Designing a minibinder against a bacterial four helix bundle protein

The starting design was a 94-residue minibinder that laid two long helices against its target, a bacterial four helix bundle protein. Every structure and outcome here is a computer prediction of the interface, with no laboratory measurement behind it.

Target sequence: MLLKEAWRKRRYKAAFVAKLNDAESEACETQVWLEFALKCSYVEEELAHRLERKYDHIIGQLVLMISEPEKWVIP

Starting design: RRRRKLIRRRLEILKEIIEDLEDTLYLVEVVIRILKPKLKAVKKKKKKDDDEDEEKKSDAIKEALKPLEMIKERLKRVEEIIDEVTEIVKEQAE

Co-folded model of the target and the binder:
Amino acid sequence: MLLKEAWRKRRYKAAFVAKLNDAESEACETQVWLEFALKCSYVEEELAHRLERKYDHIIGQLVLMISEPEKWVIP
Amino acid sequence: RRRRKLIRRRLEILKEIIEDLEDTLYLVEVVIRILKPKLKAVKKKKKKDDDEDEEKKSDAIKEALKPLEMIKERLKRVEEIIDEVTEIVKEQAE
């Protein structure tokens, strides 16, 4: 009776976590590149700080979503 | 009704993440657009004056542009992934 719903909920949760792990991995790898590129460029310090802060915020959001997937996959 | 309200709230948070990604992508593009003309100008000075300091500046800008272009592509991939996650959340609303 509810096996179909349980299977769908488990599949959504697994897909949600897997995709967010991929996104976090991509973002974390590029954060080091961003820091290096901005330090080597002749870009204004304020623009560099804005970009670094936004990048760090995005990564933090991804980490939070990964840590509690049940909040995102509604039973 | 409570289920739909929760899904709507989650979709709003995902929309905010997408907006932050688009803002970040725009800022990366702004940085690239600042650096490319600077590289051209430095290359012209280097040829005219045979200036060693301008050569170091040219190399530094070149080394910054490569990872910035790669970061742009990686952010586009992250945005695509968040779009897919958004569809997963939408499918729960049925």

The binder's first helix ran from target W72 past I58 and L51 to the loop holding Y42. Its second helix returned along target W33, A23 and Y12. The contacts were largely hydrophobic, with salt bridges to target K54, E26, E29 and K19. Each candidate below edited the current lead, initially this design, and was compared with it.

1. L27->I + L35->D + E94->W gave a poorer predicted binder, with no reliable placement on the target. In the first helix, L27 had touched target L51, and L35 target S41 and V43. A carboxylate may have suited the latter patch badly. The terminal E94 had no stable contact to lose.

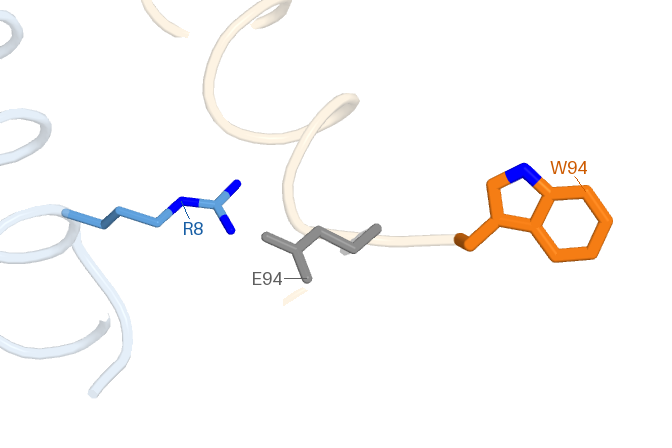
E94->W near target R8, overlaid on the earlier pose, with the old side chain gray, the new one orange and target residues blue. Throughout, dashed lines are the polar contacts of just the one model drawn; a bond that most other predictions lack is treated as absent in the text.

2. L6->F + R10->F + L21->V, all in the first helix, made a poorer predicted binder whose position was uncertain. L6 had no consistent partner, but R10 had hydrogen-bonded to the backbone of target K71, which phenylalanine's ring cannot do. Valine also shortened the side chain facing target I58.

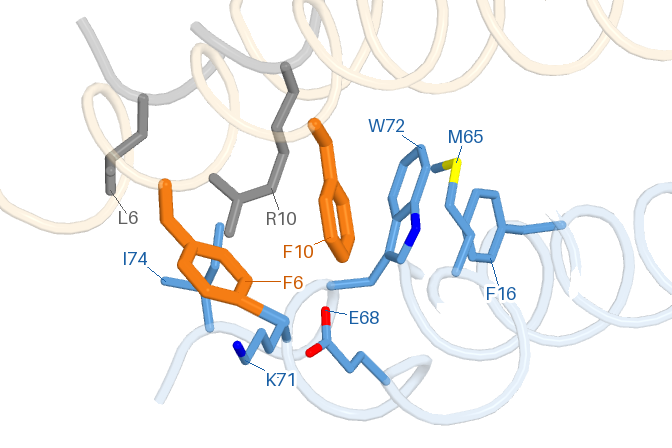
R10->F and L6->F near target M65, K71, W72 and I74.

3. The candidate with L21->A + L35->D + K57->M was a poorer predicted binder and could not be placed dependably. It trimmed the leucine against target I58, put a charge beside target V43 and replaced the second-helix lysine against target Y42. Any of these could have mattered.

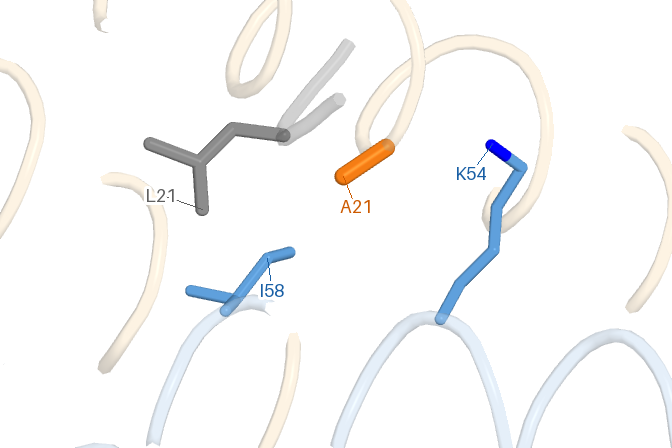
L21->A near target K54 and I58, overlaid on the earlier pose.

4. E94->K left predicted binding about the same. Neither residue engaged the target consistently, which probably explains why reversing the charge at the binder's tip mattered so little.

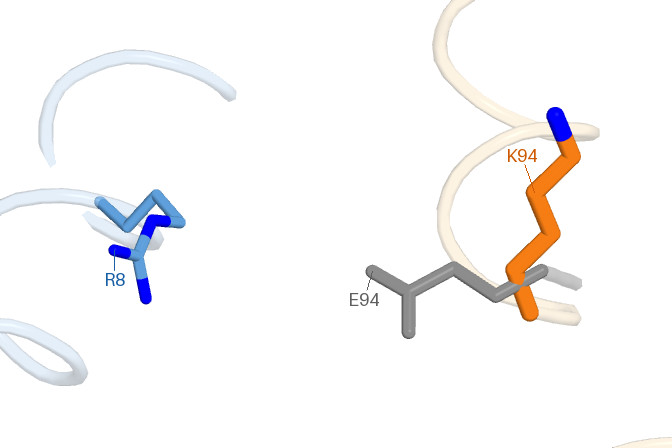
E94->K near target R8.

5. I13->W + M70->F + E94->Y produced a comparable predicted binder. In the first helix, W13 reached beyond target W72 to Q61 and M65. In the second, F70 kept target W33 and added T30, while Y94 stayed free. The broader contact brought no evident gain, and the starting design remained the lead.

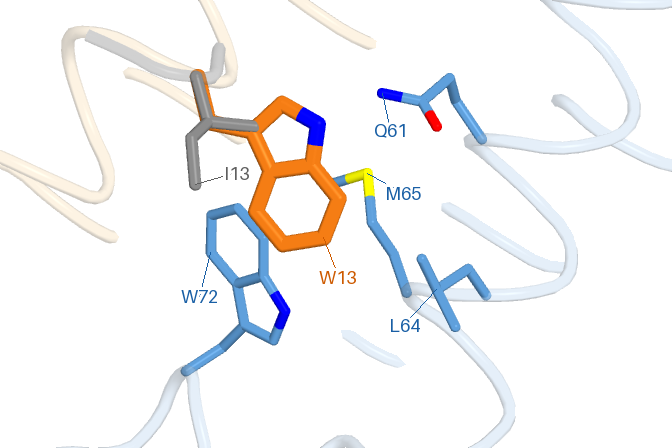
I13->W near target Q61, M65 and W72.

6. R10->T + R74->H + Q92->M yielded a better predicted binder and became the current lead. T10 hydrogen-bonded to the backbone of target W72, whereas arginine had bonded to K71. In the second helix, H74 exchanged salt bridges with target E26 and E29 for a hydrogen bond to E26. M92 gave up glutamine's backbone bonds but stayed against target Y12 and V73, plausibly a good hydrophobic match. No single edit could be credited.

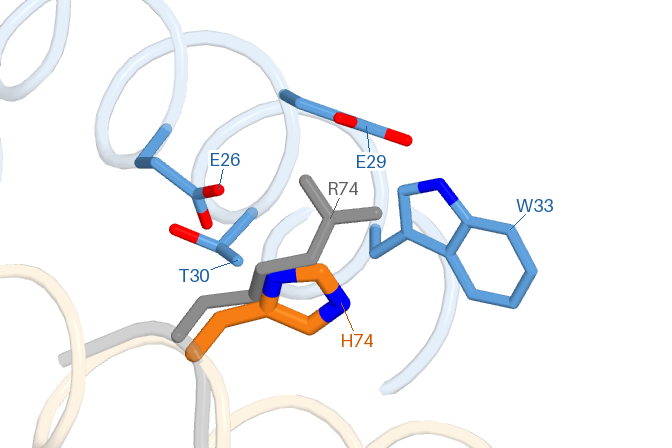
R74->H near target E26, E29, T30 and W33.

7. With L6->Y + T24->Y + M92->V, the candidate was a poorer predicted binder. Y6 shifted from target K71 and W72 toward P75, keeping I74, and the shorter V92 lost target V73. Midway along the first helix, Y24 extended from target Y55 to L51, K54 and I58. The losses may have outweighed that gain, or tyrosine's hydroxyl may have fitted badly.

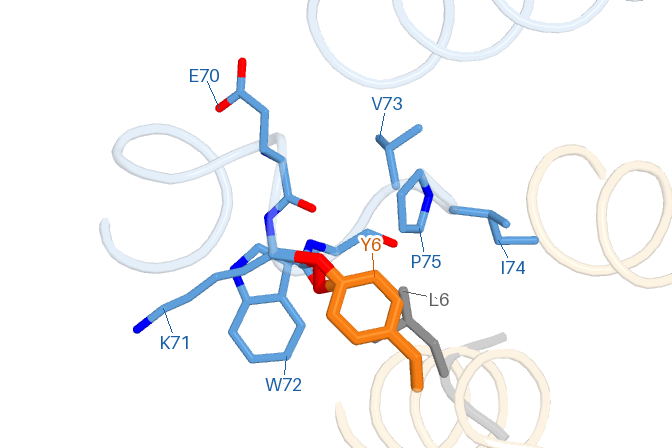
L6->Y near target K71, W72, I74 and P75.

8. L35->P + P67->E + V78->F resulted in a poorer predicted binder. P35 lost target S41 and V43, and proline may have distorted the first helix. In the second, E67 only grazed target W33 and A37. F78 reached target Y55, I58 and L62, possibly crowding the binder's T24, which lost its contact with target Y55.

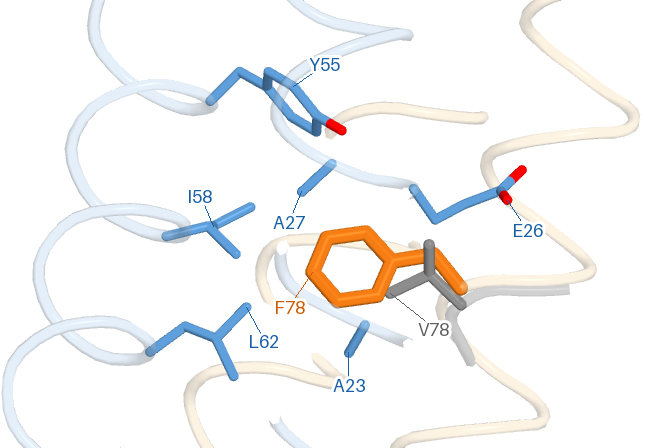
V78->F near target A23, A27, Y55, I58 and L62.

9. I17->K + K57->E + L68->K made a far poorer predicted binder, with no trustworthy arrangement of the complex. I17 had rested against target Q61 and L68 against target A37, so burying a lysine from each helix was a likely cost. The charge beside target Y42 was also reversed.

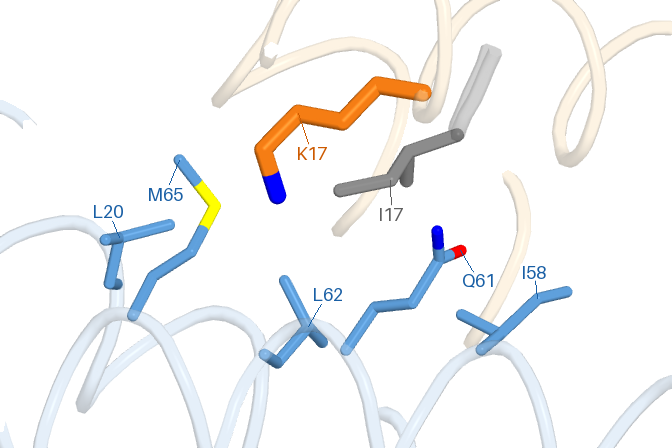
I17->K near target I58, Q61, L62 and M65, overlaid on the earlier pose.

10. After T24->L + L35->K + E94->H, predicted binding was essentially unchanged, and the lead stood. L24 added target L51 to Y55, K35 moved from target S41 and V43 to Y42, and H94 found no lasting partner. The binder's A64 and L68 lost target A37, so gains and losses may have cancelled.

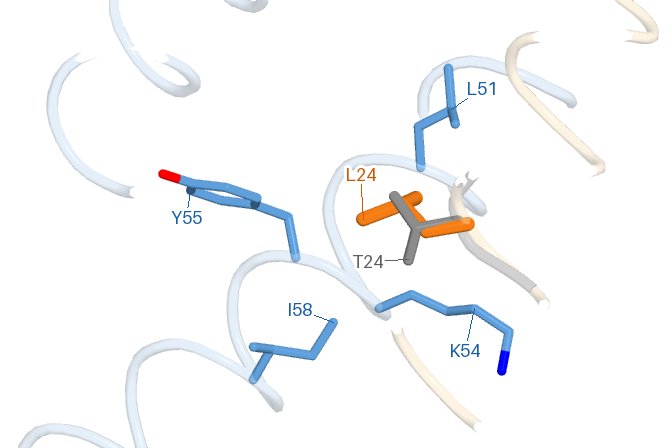
T24->L near target L51, K54, Y55 and I58.

11. T24->S + K38->F + E84->Q was a poorer predicted binder. The smaller S24 left target Y55 and only brushed L51 and K54. Late in the first helix, F38 lost lysine's hydrogen bond to the backbone of target Y42. In the second, Q84 reduced a salt bridge with target K19 to a neutral hydrogen bond. Each loss could have contributed.

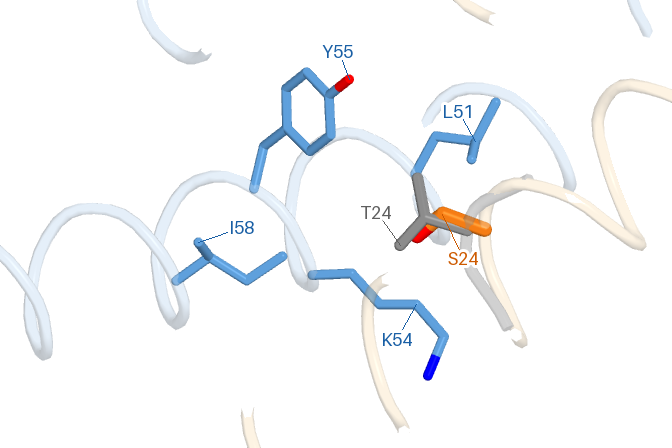
T24->S near target L51, K54 and Y55.

12. A poorer predicted binder came from I17->W + I81->T + E91->A. W17 hydrogen-bonded to target Q61 and added L62 and M65. Late in the second helix, T81 lost target D22, while A91 still met target Y12. The contacts did not clearly explain the decline, though tryptophan may have been too bulky.

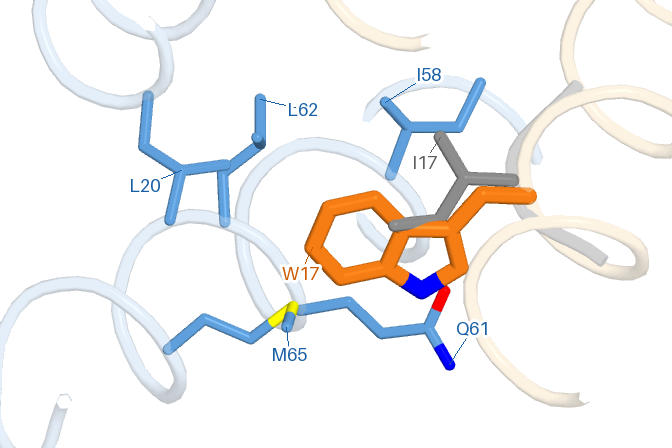
I17->W near target Q61, L62 and M65.

13. E16->K + I82->P + M92->E gave a far poorer predicted binder that had no convincing pose. E16 and I82 had only skimmed the target, but proline probably disrupted the second helix. Glutamate also put a charge where methionine had met target Y12 and V73.

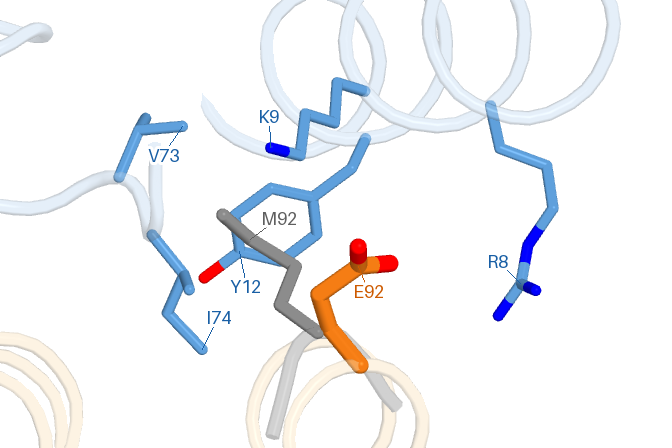
M92->E near target Y12, V73 and I74.

14. The candidate carrying I13->M + D20->N + P67->E was a better predicted binder and took the lead. Flexible M13 added target Q61 and M65 to W72. Further along the first helix, N20 traded a salt bridge with target K54 and a bond to H57 for hydrogen bonds to K54 and Q61, perhaps helped by an amide's ability to both donate and accept. E67 touched the target only lightly, but removing proline may have steadied the second helix. Their separate effects were unresolved.

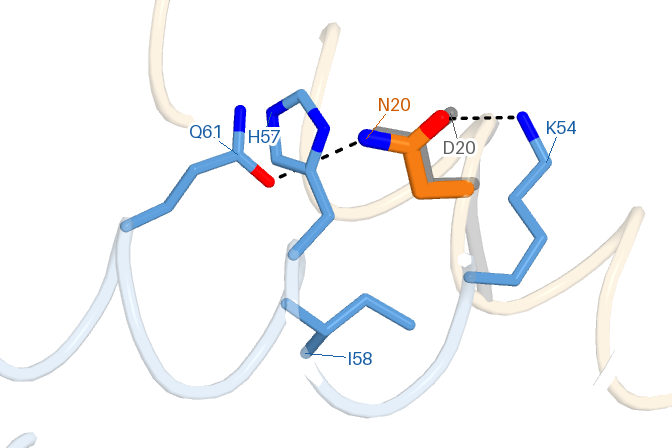
D20->N near target K54, H57, I58 and Q61.

15. L6->Q + V28->I + I81->Y made a similar predicted binder and was not kept. Q6 retained leucine's partners and added hydrogen bonds to the backbone of target E70 and K71, while I28 still met target L51. Y81 lost target K19, and the binder's R9 came near the like-charged target K71, possibly offsetting the new bonds.

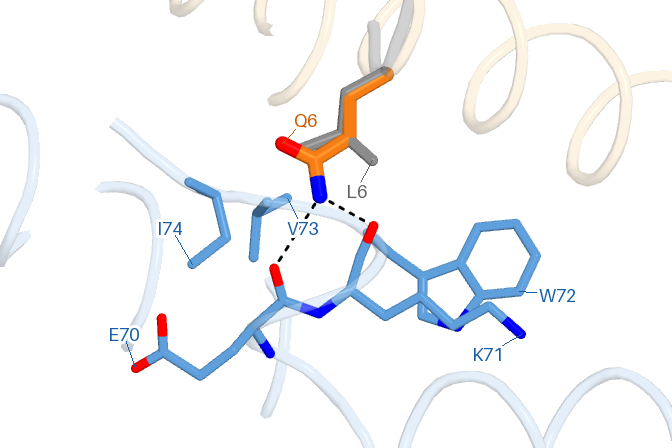
L6->Q near target E70, K71, W72 and I74.

16. T24->F gave a better predicted binder, which became the lead. Threonine had touched target L51 and Y55, and the ring also reached L34, K54 and I58. As a lone edit it earned the credit, probably by filling a largely hydrophobic hollow. Tyrosine had reached much of this site in candidate 7, but with a hydroxyl and other edits.

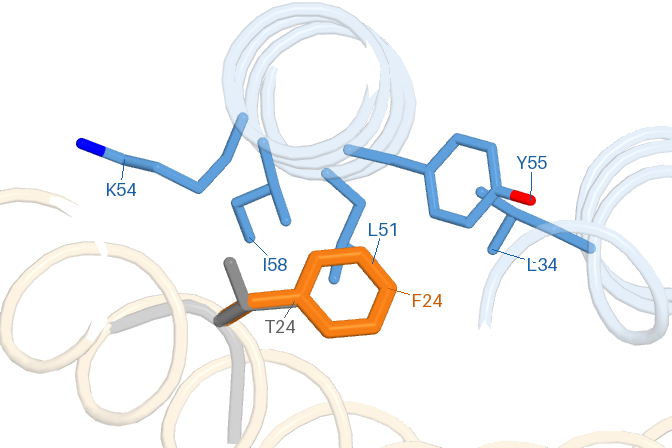
T24->F near target L34, L51, K54, Y55 and I58.

17. L6->I + I7->L + E16->S, all in the first helix, produced a better predicted binder and was kept. Leucine at 6 had by now only grazed the target, whereas I6 lay against target W72, I74 and P75. L7 gained target I74, and S16 turned a faint contact with target Q61 into a hydrogen bond. Together they seemed to fit the target more closely.

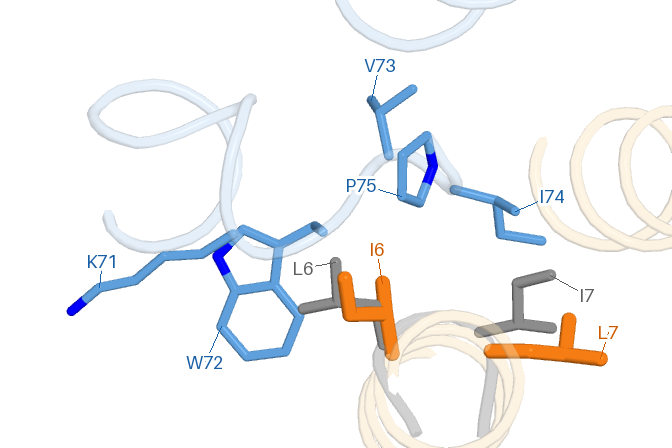
L6->I and I7->L near target W72, I74 and P75.

The best design overall was candidate 17, a far better predicted binder than the start, with a confidently modelled interface. It carried L6->I + I7->L + R10->T + I13->M + E16->S + D20->N + T24->F + P67->E + R74->H + Q92->M.

Final design: RRRRKILRRTLEMLKSIIENLEDFLYLVEVVIRILKPKLKAVKKKKKKDDDEDEEKKSDAIKEALKELEMIKEHLKRVEEIIDEVTEIVKEMAE

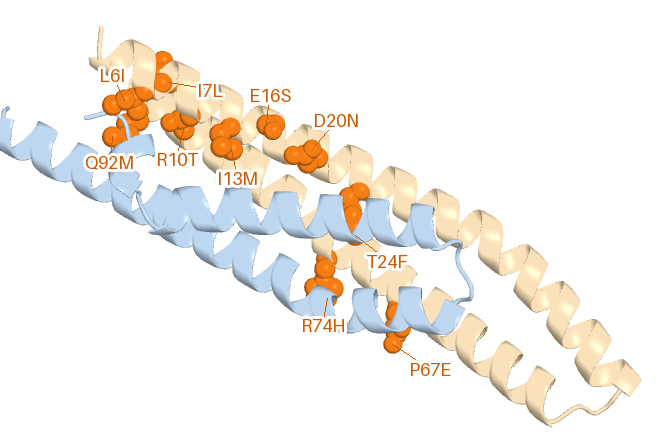
The final complex, with the target pale blue, the binder pale orange and side chains differing from the start as orange spheres.

The predictions favored phenylalanine at binder position 24, against target L34, L51, Y55 and I58, the only gain traced to a single edit. In combinations, they favored aliphatic side chains at binder positions 6 and 7 and methionines at 13 and 92, around the target's W72 to P75 stretch. They also favored neutral hydrogen-bonding residues at binder position 10 for the target W72 backbone, 16 and 20 for target Q61 and K54, and 74 for target E26 and E29.

The favored designs kept the binder's hydrophobic I17, L21, L68 and I81, along with K38 for the target Y42 backbone and E84 for target K19. Position 94 seemed to matter little. Judging from combined edits, the changes to avoid were new helix prolines, lysine at 17 or 68, acidic residues at 35 or 92, and smaller side chains at 21 or 24. Extra bulk at 17 or 78 added contacts without yielding a better predicted binder.